Engineer: The target is EpsIIN, a bacterial glycerol-3-phosphate cytidylyltransferase: MKRVITYGTFDLLHYGHINLLRRAKAQGDYLIVALSTDEFNWNSKHKKTYFSYEQRKQLLEAIRYVDLVIPENDWDQKRSDMHEYHIDTFVMGDDWKGKFDFLKEEGVNVVYLPRTPEISSSKIKHDLYDANEVTEESKLSHEDLDTDPDHDKK

The starting design is a 63-residue minibinder: QNFTPEQLAQEQKLYLELLDVMKPPNGNEKPSPETQELAFEFAEALFREYIKEEDDDDDDDDQ

Here is the predicted structure of the unmutated complex.
Amino acid sequence: MKRVITYGTFDLLHYGHINLLRRAKAQGDYLIVALSTDEFNWNSKHKKTYFSYEQRKQLLEAIRYVDLVIPENDWDQKRSDMHEYHIDTFVMGDDWKGKFDFLKEEGVNVVYLPRTPEISSSKIKHDLYDANEVTEESKLSHEDLDTDPDHDKK
Amino acid sequence: QNFTPEQLAQEQKLYLELLDVMKPPNGNEKPSPETQELAFEFAEALFREYIKEEDDDDDDDDQ
Repeated sequence: MKRVITYGTFDLLHYGHINLLRRAKAQGDYLIVALSTDEFNWNSKHKKTYFSYEQRKQLLEAIRYVDLVIPENDWDQKRSDMHEYHIDTFVMGDDWKGKFDFLKEEGVNVVYLPRTPEISSSKIKHDLYDANEVTEESKLSHEDLDTDPDHDKK
Repeated sequence: QNFTPEQLAQEQKLYLELLDVMKPPNGNEKPSPETQELAFEFAEALFREYIKEEDDDDDDDDQ
């Protein structure tokens, strides 16, 4: 069994998040999502989410690609998570390409996935599915040291 | 802010798309009613952010 992990807040869950989860699951057989707690988001980023950790966890657990949700409480937990959960593959969005390569020292395959283009406000009225605008994605990636594949930042 | 009928249809589409990727086991087992309600709340919140961006972006200033 190949175990995959990805990290994120997954607050306003949109098709870009779903696509990332699907592609992360496709890297193996079992997908673990390390989900940022409310305390971690506030203490480390001074960010409030629309939904609580428990609400975000409940929804993620219902998504067919997600097999386990664990808490993310600390920037430094990734190495121990790799060992505790016997991780084969670590997945992140390619905005962070290279930033997690240190996890290769733990015997983990590190994969960076291209982001699905985000839905722009101009595309909402026509087709939410086929938005291919990337403006929001570029802006969001500038602000964080730990950019998840989701859009937890505003 | 109340949605127009067209906006309600668009919100419903987001909700149904989210339900489509949820764990539907063989047969008719669906997420709990509580989880389905949560999925609706997520879709509504996401849709409100989308239309808020459009309203905030309403300008006649040329660029």

Where do they meet?

Analyst: Binder helix 2 lies across target Phe51, Gln55, Gln58 and Leu59, while the end of helix 1 and the following loop meet target residues 61 to 66. All structures and binding effects here come from prediction, not laboratory measurement. Substitutions are in the binder, each compared with the baseline, the best design so far.

Engineer: Briefly, what does Glu53Asp do to binding?

Analyst: No predicted effect. Glu53, in helix 2, only grazes target Ser121. The shorter aspartate has no steady contact and the pose shifts, but there is apparently little to lose.

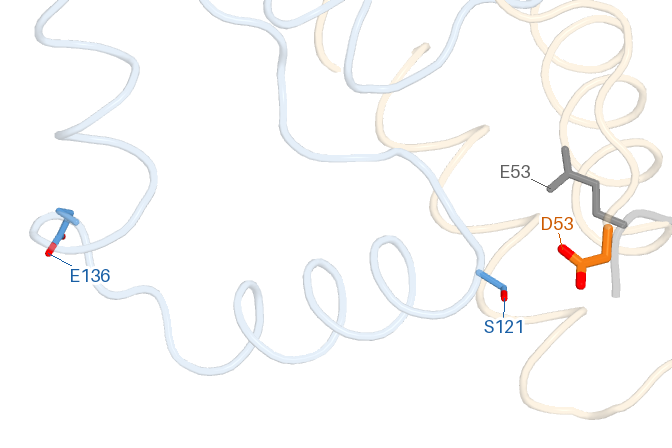
Glu53Asp near target Ser121 and Glu136, with the old side chain gray, the new one orange and target residues blue. Each close-up shows one of several predicted models, with close polar atoms joined by dashes; the discussion ignores those that don't recur across predictions.

Engineer: Does the Glu53Ile variant hold on as well as the baseline?

Analyst: Just as well, in the prediction. Isoleucine finds no steady partner either, and binder Glu49 leaves target Tyr50. Position 53 seems too peripheral for charge or hydrophobicity to matter.

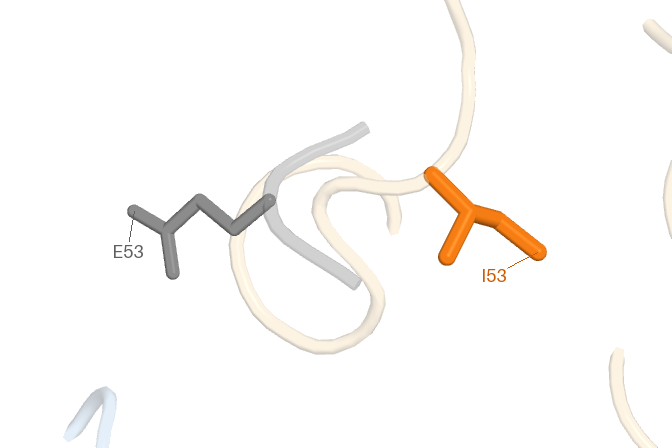
Glu53Ile, with the old binder laid onto the new pose and no target residue close enough to draw.

Engineer: Is Phe42Tyr beneficial, detrimental or neutral?

Analyst: Detrimental, as modelled. Phe42, in helix 2, nestles among target Asp11, Leu13, Phe51, Gln55, Arg56 and Leu59. Tyrosine keeps most of these neighbors and hydrogen-bonds to the backbone of Gln55 and Arg56. However, the pose shifts, breaking hydrogen bonds from binder Lys23 to target Glu61 and binder Thr35 to target Gln58. The added hydroxyl may need more room than this pocket offers.

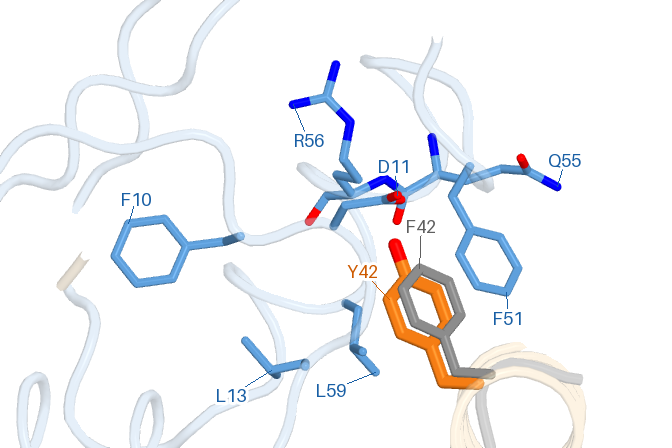
Phe42Tyr among target Phe10, Asp11, Leu13, Phe51, Gln55, Arg56 and Leu59.

Engineer: Should Asp57Ser be avoided?

Analyst: Not necessarily; it is predicted to be neutral. Neither residue makes steady target contact from this part of helix 2. Binder Lys23 loses some contacts as the pose shifts, at no evident cost.

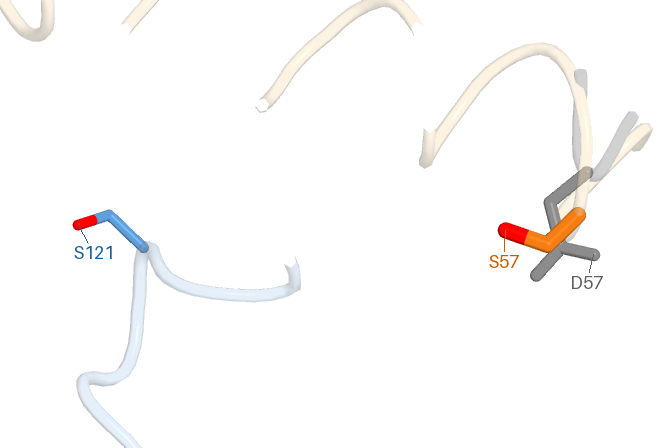
Asp57Ser near target Ser121.

Engineer: How does Leu18Ile affect binding?

Analyst: It impairs predicted binding. Leu18, in helix 1, rests against target Leu59, whereas isoleucine only brushes target Leu13, Ile18 and Leu59. Branching nearer the backbone may fit less well and suit the helix less. A new contact between binder Leu46 and target Leu12 does not compensate.

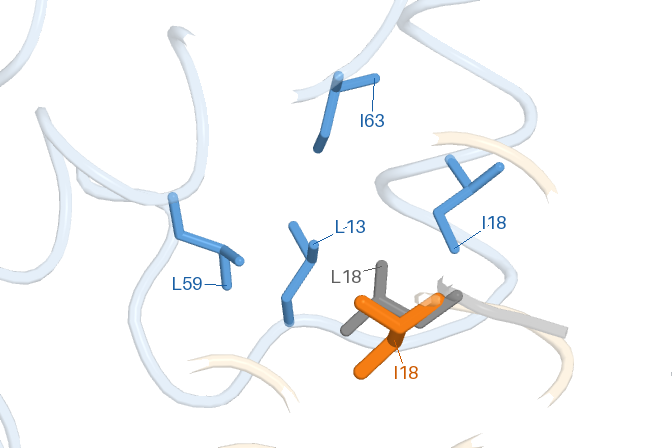
Leu18Ile beside target Leu13, Ile18, Leu59 and Ile63.

Engineer: With Gln10Asp, is the hold as good as before?

Analyst: Yes, the computed hold is about the same. Gln10, in helix 1, skims target Lys125 and Leu128. Aspartate settles against Lys125, a plausible partner for an acid, and binder Glu17 reaches target Leu128. Binder Lys23 loses its bond to target Glu61, so gains and losses may cancel.

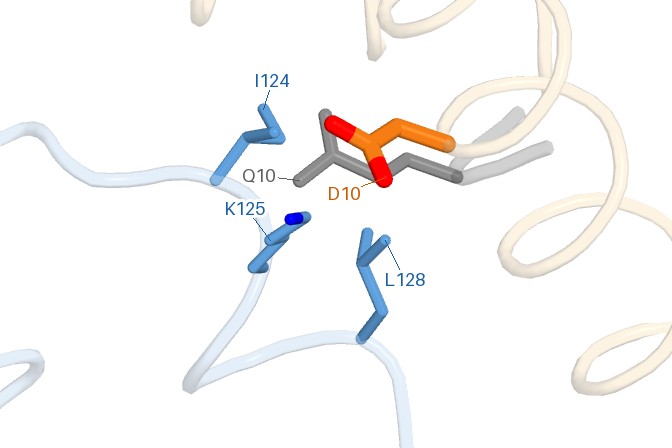
Gln10Asp near target Ile124, Lys125 and Leu128.

Engineer: Choose a label for Lys23Glu: beneficial, detrimental or neutral.

Analyst: Neutral, by prediction. From the binder's loop, Lys23 hydrogen-bonds to the backbone of target Glu61, Ala62 and Val66 and lies along Ile63 and Arg64. Glutamate, whose side chain cannot donate to backbone carbonyls, retains only a faint touch on Arg64. Binder Met22 gains target Ile63, but the contacts do not really explain why so large a loss is tolerated.

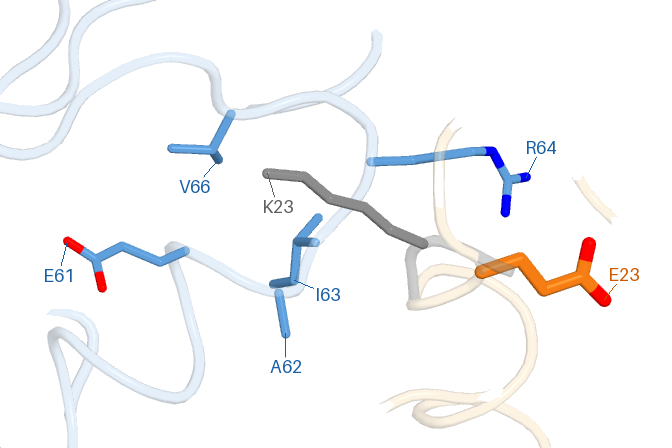
Lys23Glu beside target Glu61, Ala62, Ile63, Arg64 and Val66.

Engineer: Is Pro25Asp one to avoid?

Analyst: No, it boosts predicted binding and becomes the baseline. Neither residue at this loop position steadily touches the target. The shifted pose even drops contacts, from binder Thr35, Phe42 and Tyr50 to target Gln58, Asp11 and Ile124, respectively. Contacts do not explain the gain; removing proline's backbone constraint may let the loop settle differently.

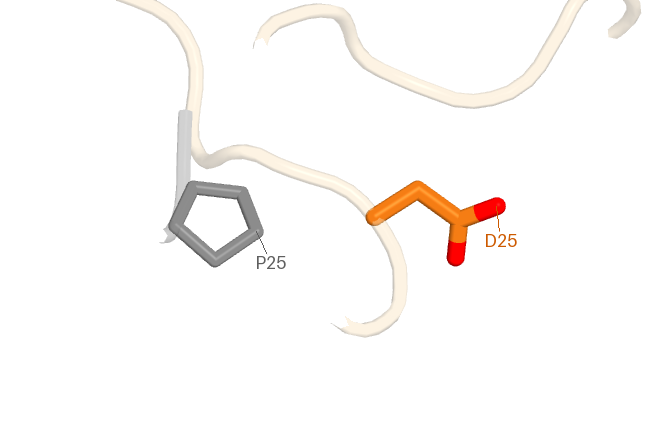
Pro25Asp, with the old binder laid onto the new pose and no target residue within drawing range.

Engineer: On that baseline, what does Leu38Asn do?

Analyst: It weakens modelled binding. Leu38, in helix 2, covers target Gln55, Gln58 and Leu59. Asparagine makes no steady contact, and the binder adopts a different pose. That suggests a nonpolar side chain here anchors the two helices together.

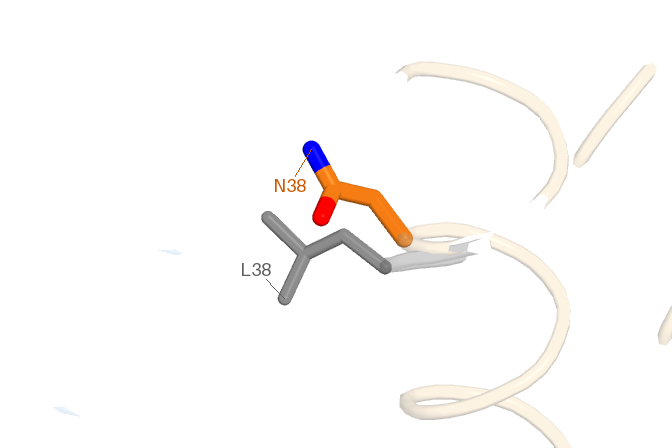
Leu38Asn, with the old binder laid onto the new pose and no target residue near enough to show.

Engineer: Does the Lys23Tyr variant hold on equally well?

Analyst: No, it is expected to hold less well. Like glutamate, tyrosine gives up lysine's hydrogen bonds and merely grazes target Arg64, though binder Val21 and Thr35 gain contacts. Since glutamate was tolerated, the lost bonds alone are an incomplete explanation. The bulky ring, or the changed baseline, may matter.

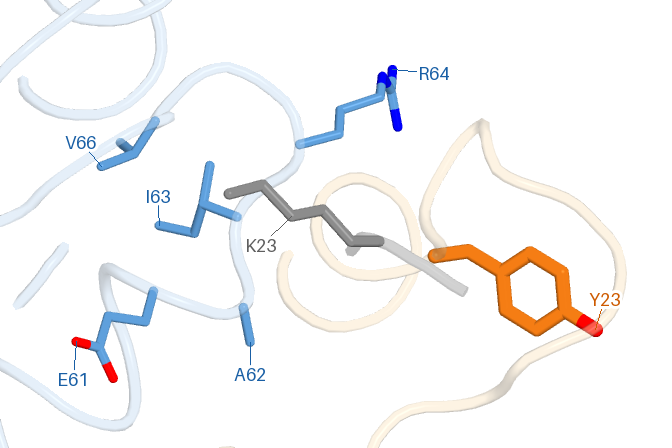
Lys23Tyr beside target Glu61, Ala62, Ile63, Arg64 and Val66.

Engineer: Which is Phe42Trp: beneficial, detrimental or neutral?

Analyst: Detrimental, according to the prediction. Phe42 now contacts target Phe51, Gln55, Arg56 and Leu59. Tryptophan loses Gln55 but adds Asp11, Leu12 and Leu13, with a hydrogen bond to the Asp11 backbone. As with tyrosine, extra bulk may push the helix out of its preferred position despite the new bonding.

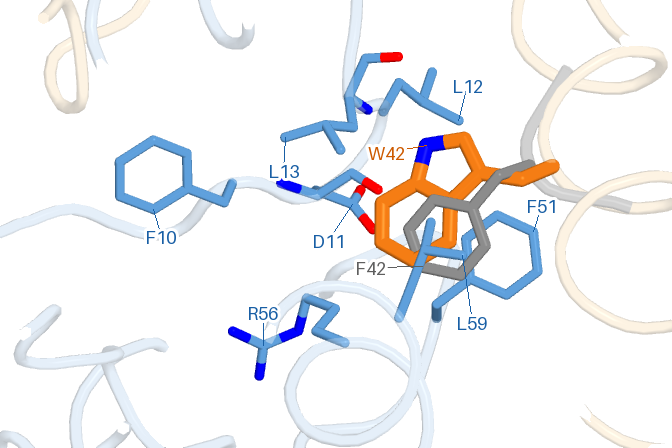
Phe42Trp, with the old binder laid onto the new pose, among target Phe10, Asp11, Leu12, Leu13, Phe51, Arg56 and Leu59.

Engineer: Should I steer clear of Val21Ala?

Analyst: Not necessarily; the modelled effect is neutral. At the end of helix 1, alanine loses valine's contact with target Tyr65 but keeps target Ile18 and the backbone-to-backbone hydrogen bond with Arg64, which needs no particular side chain. Binder Leu18 also trades target Leu59 for Leu13.

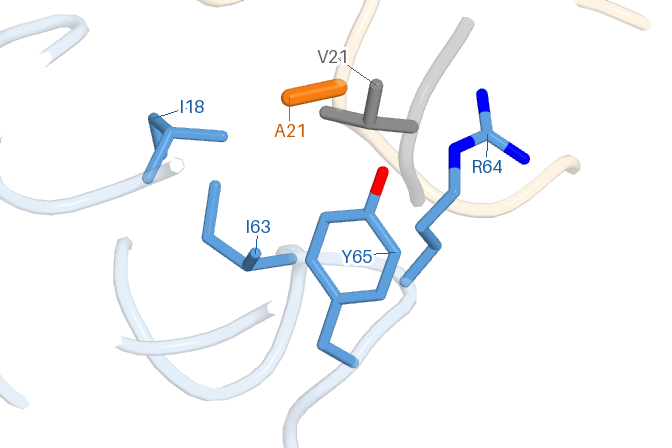
Val21Ala near target Ile18, Ile63, Arg64 and Tyr65.

Engineer: In short, Phe42Asn and binding?

Analyst: Predicted binding improves, and this becomes the baseline. Asparagine gives up target Gln55 and Arg56, keeps Phe51 and Leu59, and reaches Leu12 and Leu13, hydrogen-bonding to the Leu13 backbone. In the shifted pose, binder Thr35 regains target Gln58 and binder Leu38 adds target Phe51, while binder Leu18 and Met22 leave target Leu59. Tyrosine and tryptophan also bonded to backbone, so the advantage probably lies in doing so with a compact side chain.

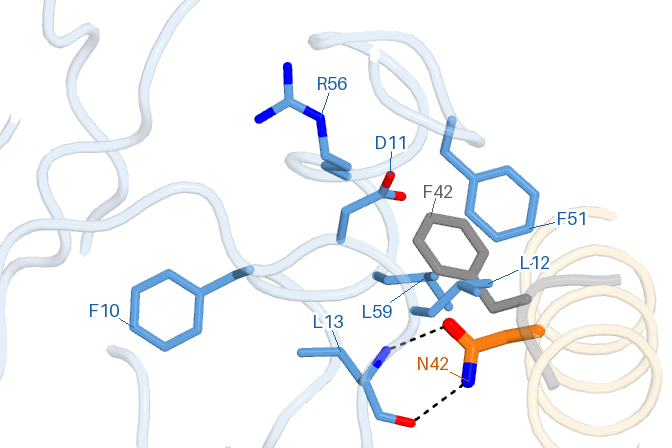
Phe42Asn among target Phe10, Asp11, Leu12, Leu13, Phe51, Arg56 and Leu59.

Engineer: Does Glu17Asp preserve that hold?

Analyst: Yes, it is predicted to hold just as well. Neither acid has a steady target partner at this helix 1 position, so shortening it changes little.

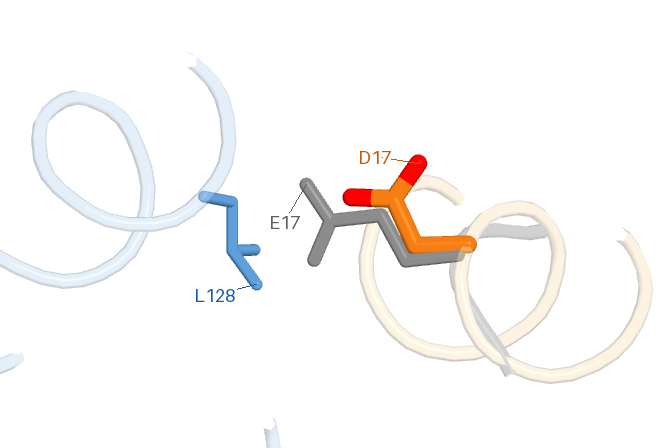
Glu17Asp near target Leu128, with the old binder laid onto the new pose.

Engineer: Would you call Glu41Leu beneficial, detrimental or neutral?

Analyst: Neutral, as computed. Both side chains lean on target Phe51 from helix 2, and binder Glu49 picks up target Tyr50. Glutamate's methylene groups may already supply what the ring needs.

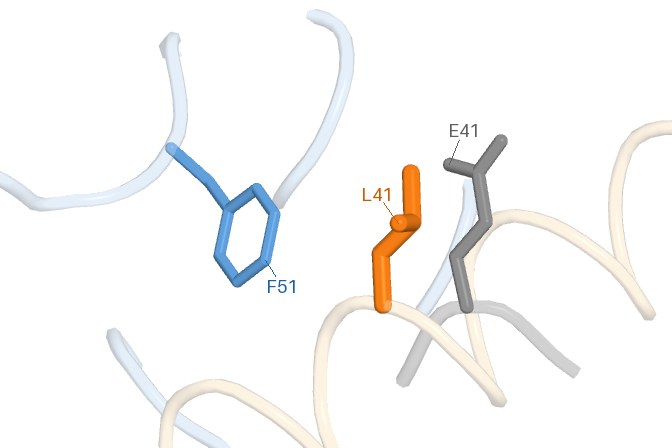
Glu41Leu against target Phe51.

Engineer: Is there reason to avoid Glu34Asp?

Analyst: Not particularly; predicted binding is about unchanged. The pose shifts, but either acid only skirts target Gln58 from helix 2, suggesting a marginal position.

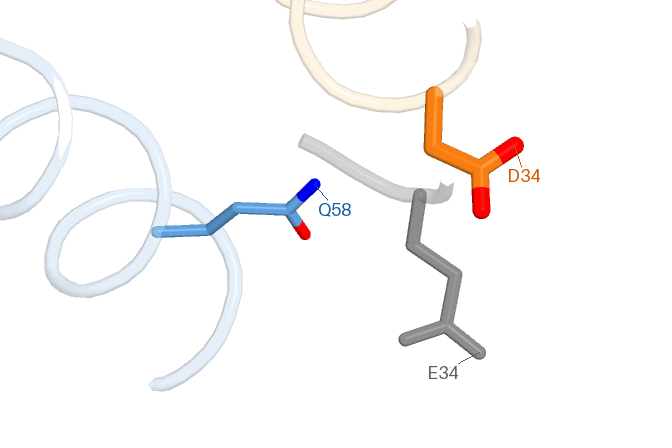
Glu34Asp near target Gln58.

Engineer: Which design is best overall?

Analyst: Pro25Asp/Phe42Asn, predicted to be far better than the start, with a confidently modelled interface: QNFTPEQLAQEQKLYLELLDVMKPDNGNEKPSPETQELAFENAEALFREYIKEEDDDDDDDDQ

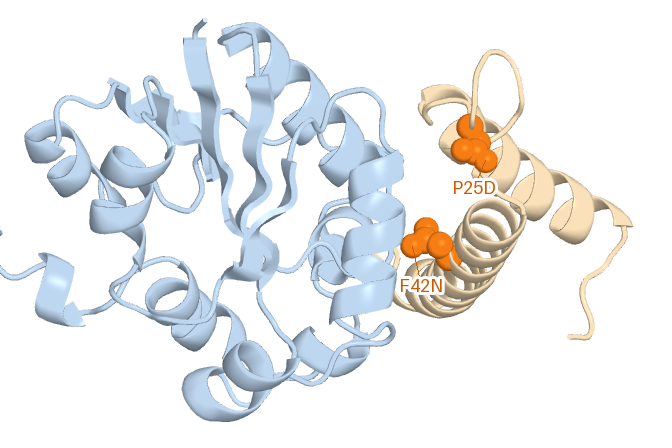
The final complex, target pale blue and binder pale orange, with side chains that differ from the start as orange spheres.

Engineer: What does this target want from a binder?

Analyst: The predictions favor a helix with nonpolar Leu38 over target Phe51, Gln55, Gln58 and Leu59, and compact, polar Asn42 bonding to the target's Leu13 backbone. Binder Thr35 bonds to target Gln58, while binder Glu41, Ala45 and Leu46 extend the contact surface. Binder residues 21 to 23 hold the target's 61 to 66 stretch, largely through its backbone, with valine or alanine tolerated at 21 and lysine retained at 23. Away from direct contact, aspartate is preferred to proline at binder position 25.

The predictions argue against enlarging the ring at binder position 42, asparagine at 38, tyrosine at 23 and isoleucine at 18, while the substitutions tried at peripheral positions 10, 17, 34, 53 and 57 offer no modelled gain.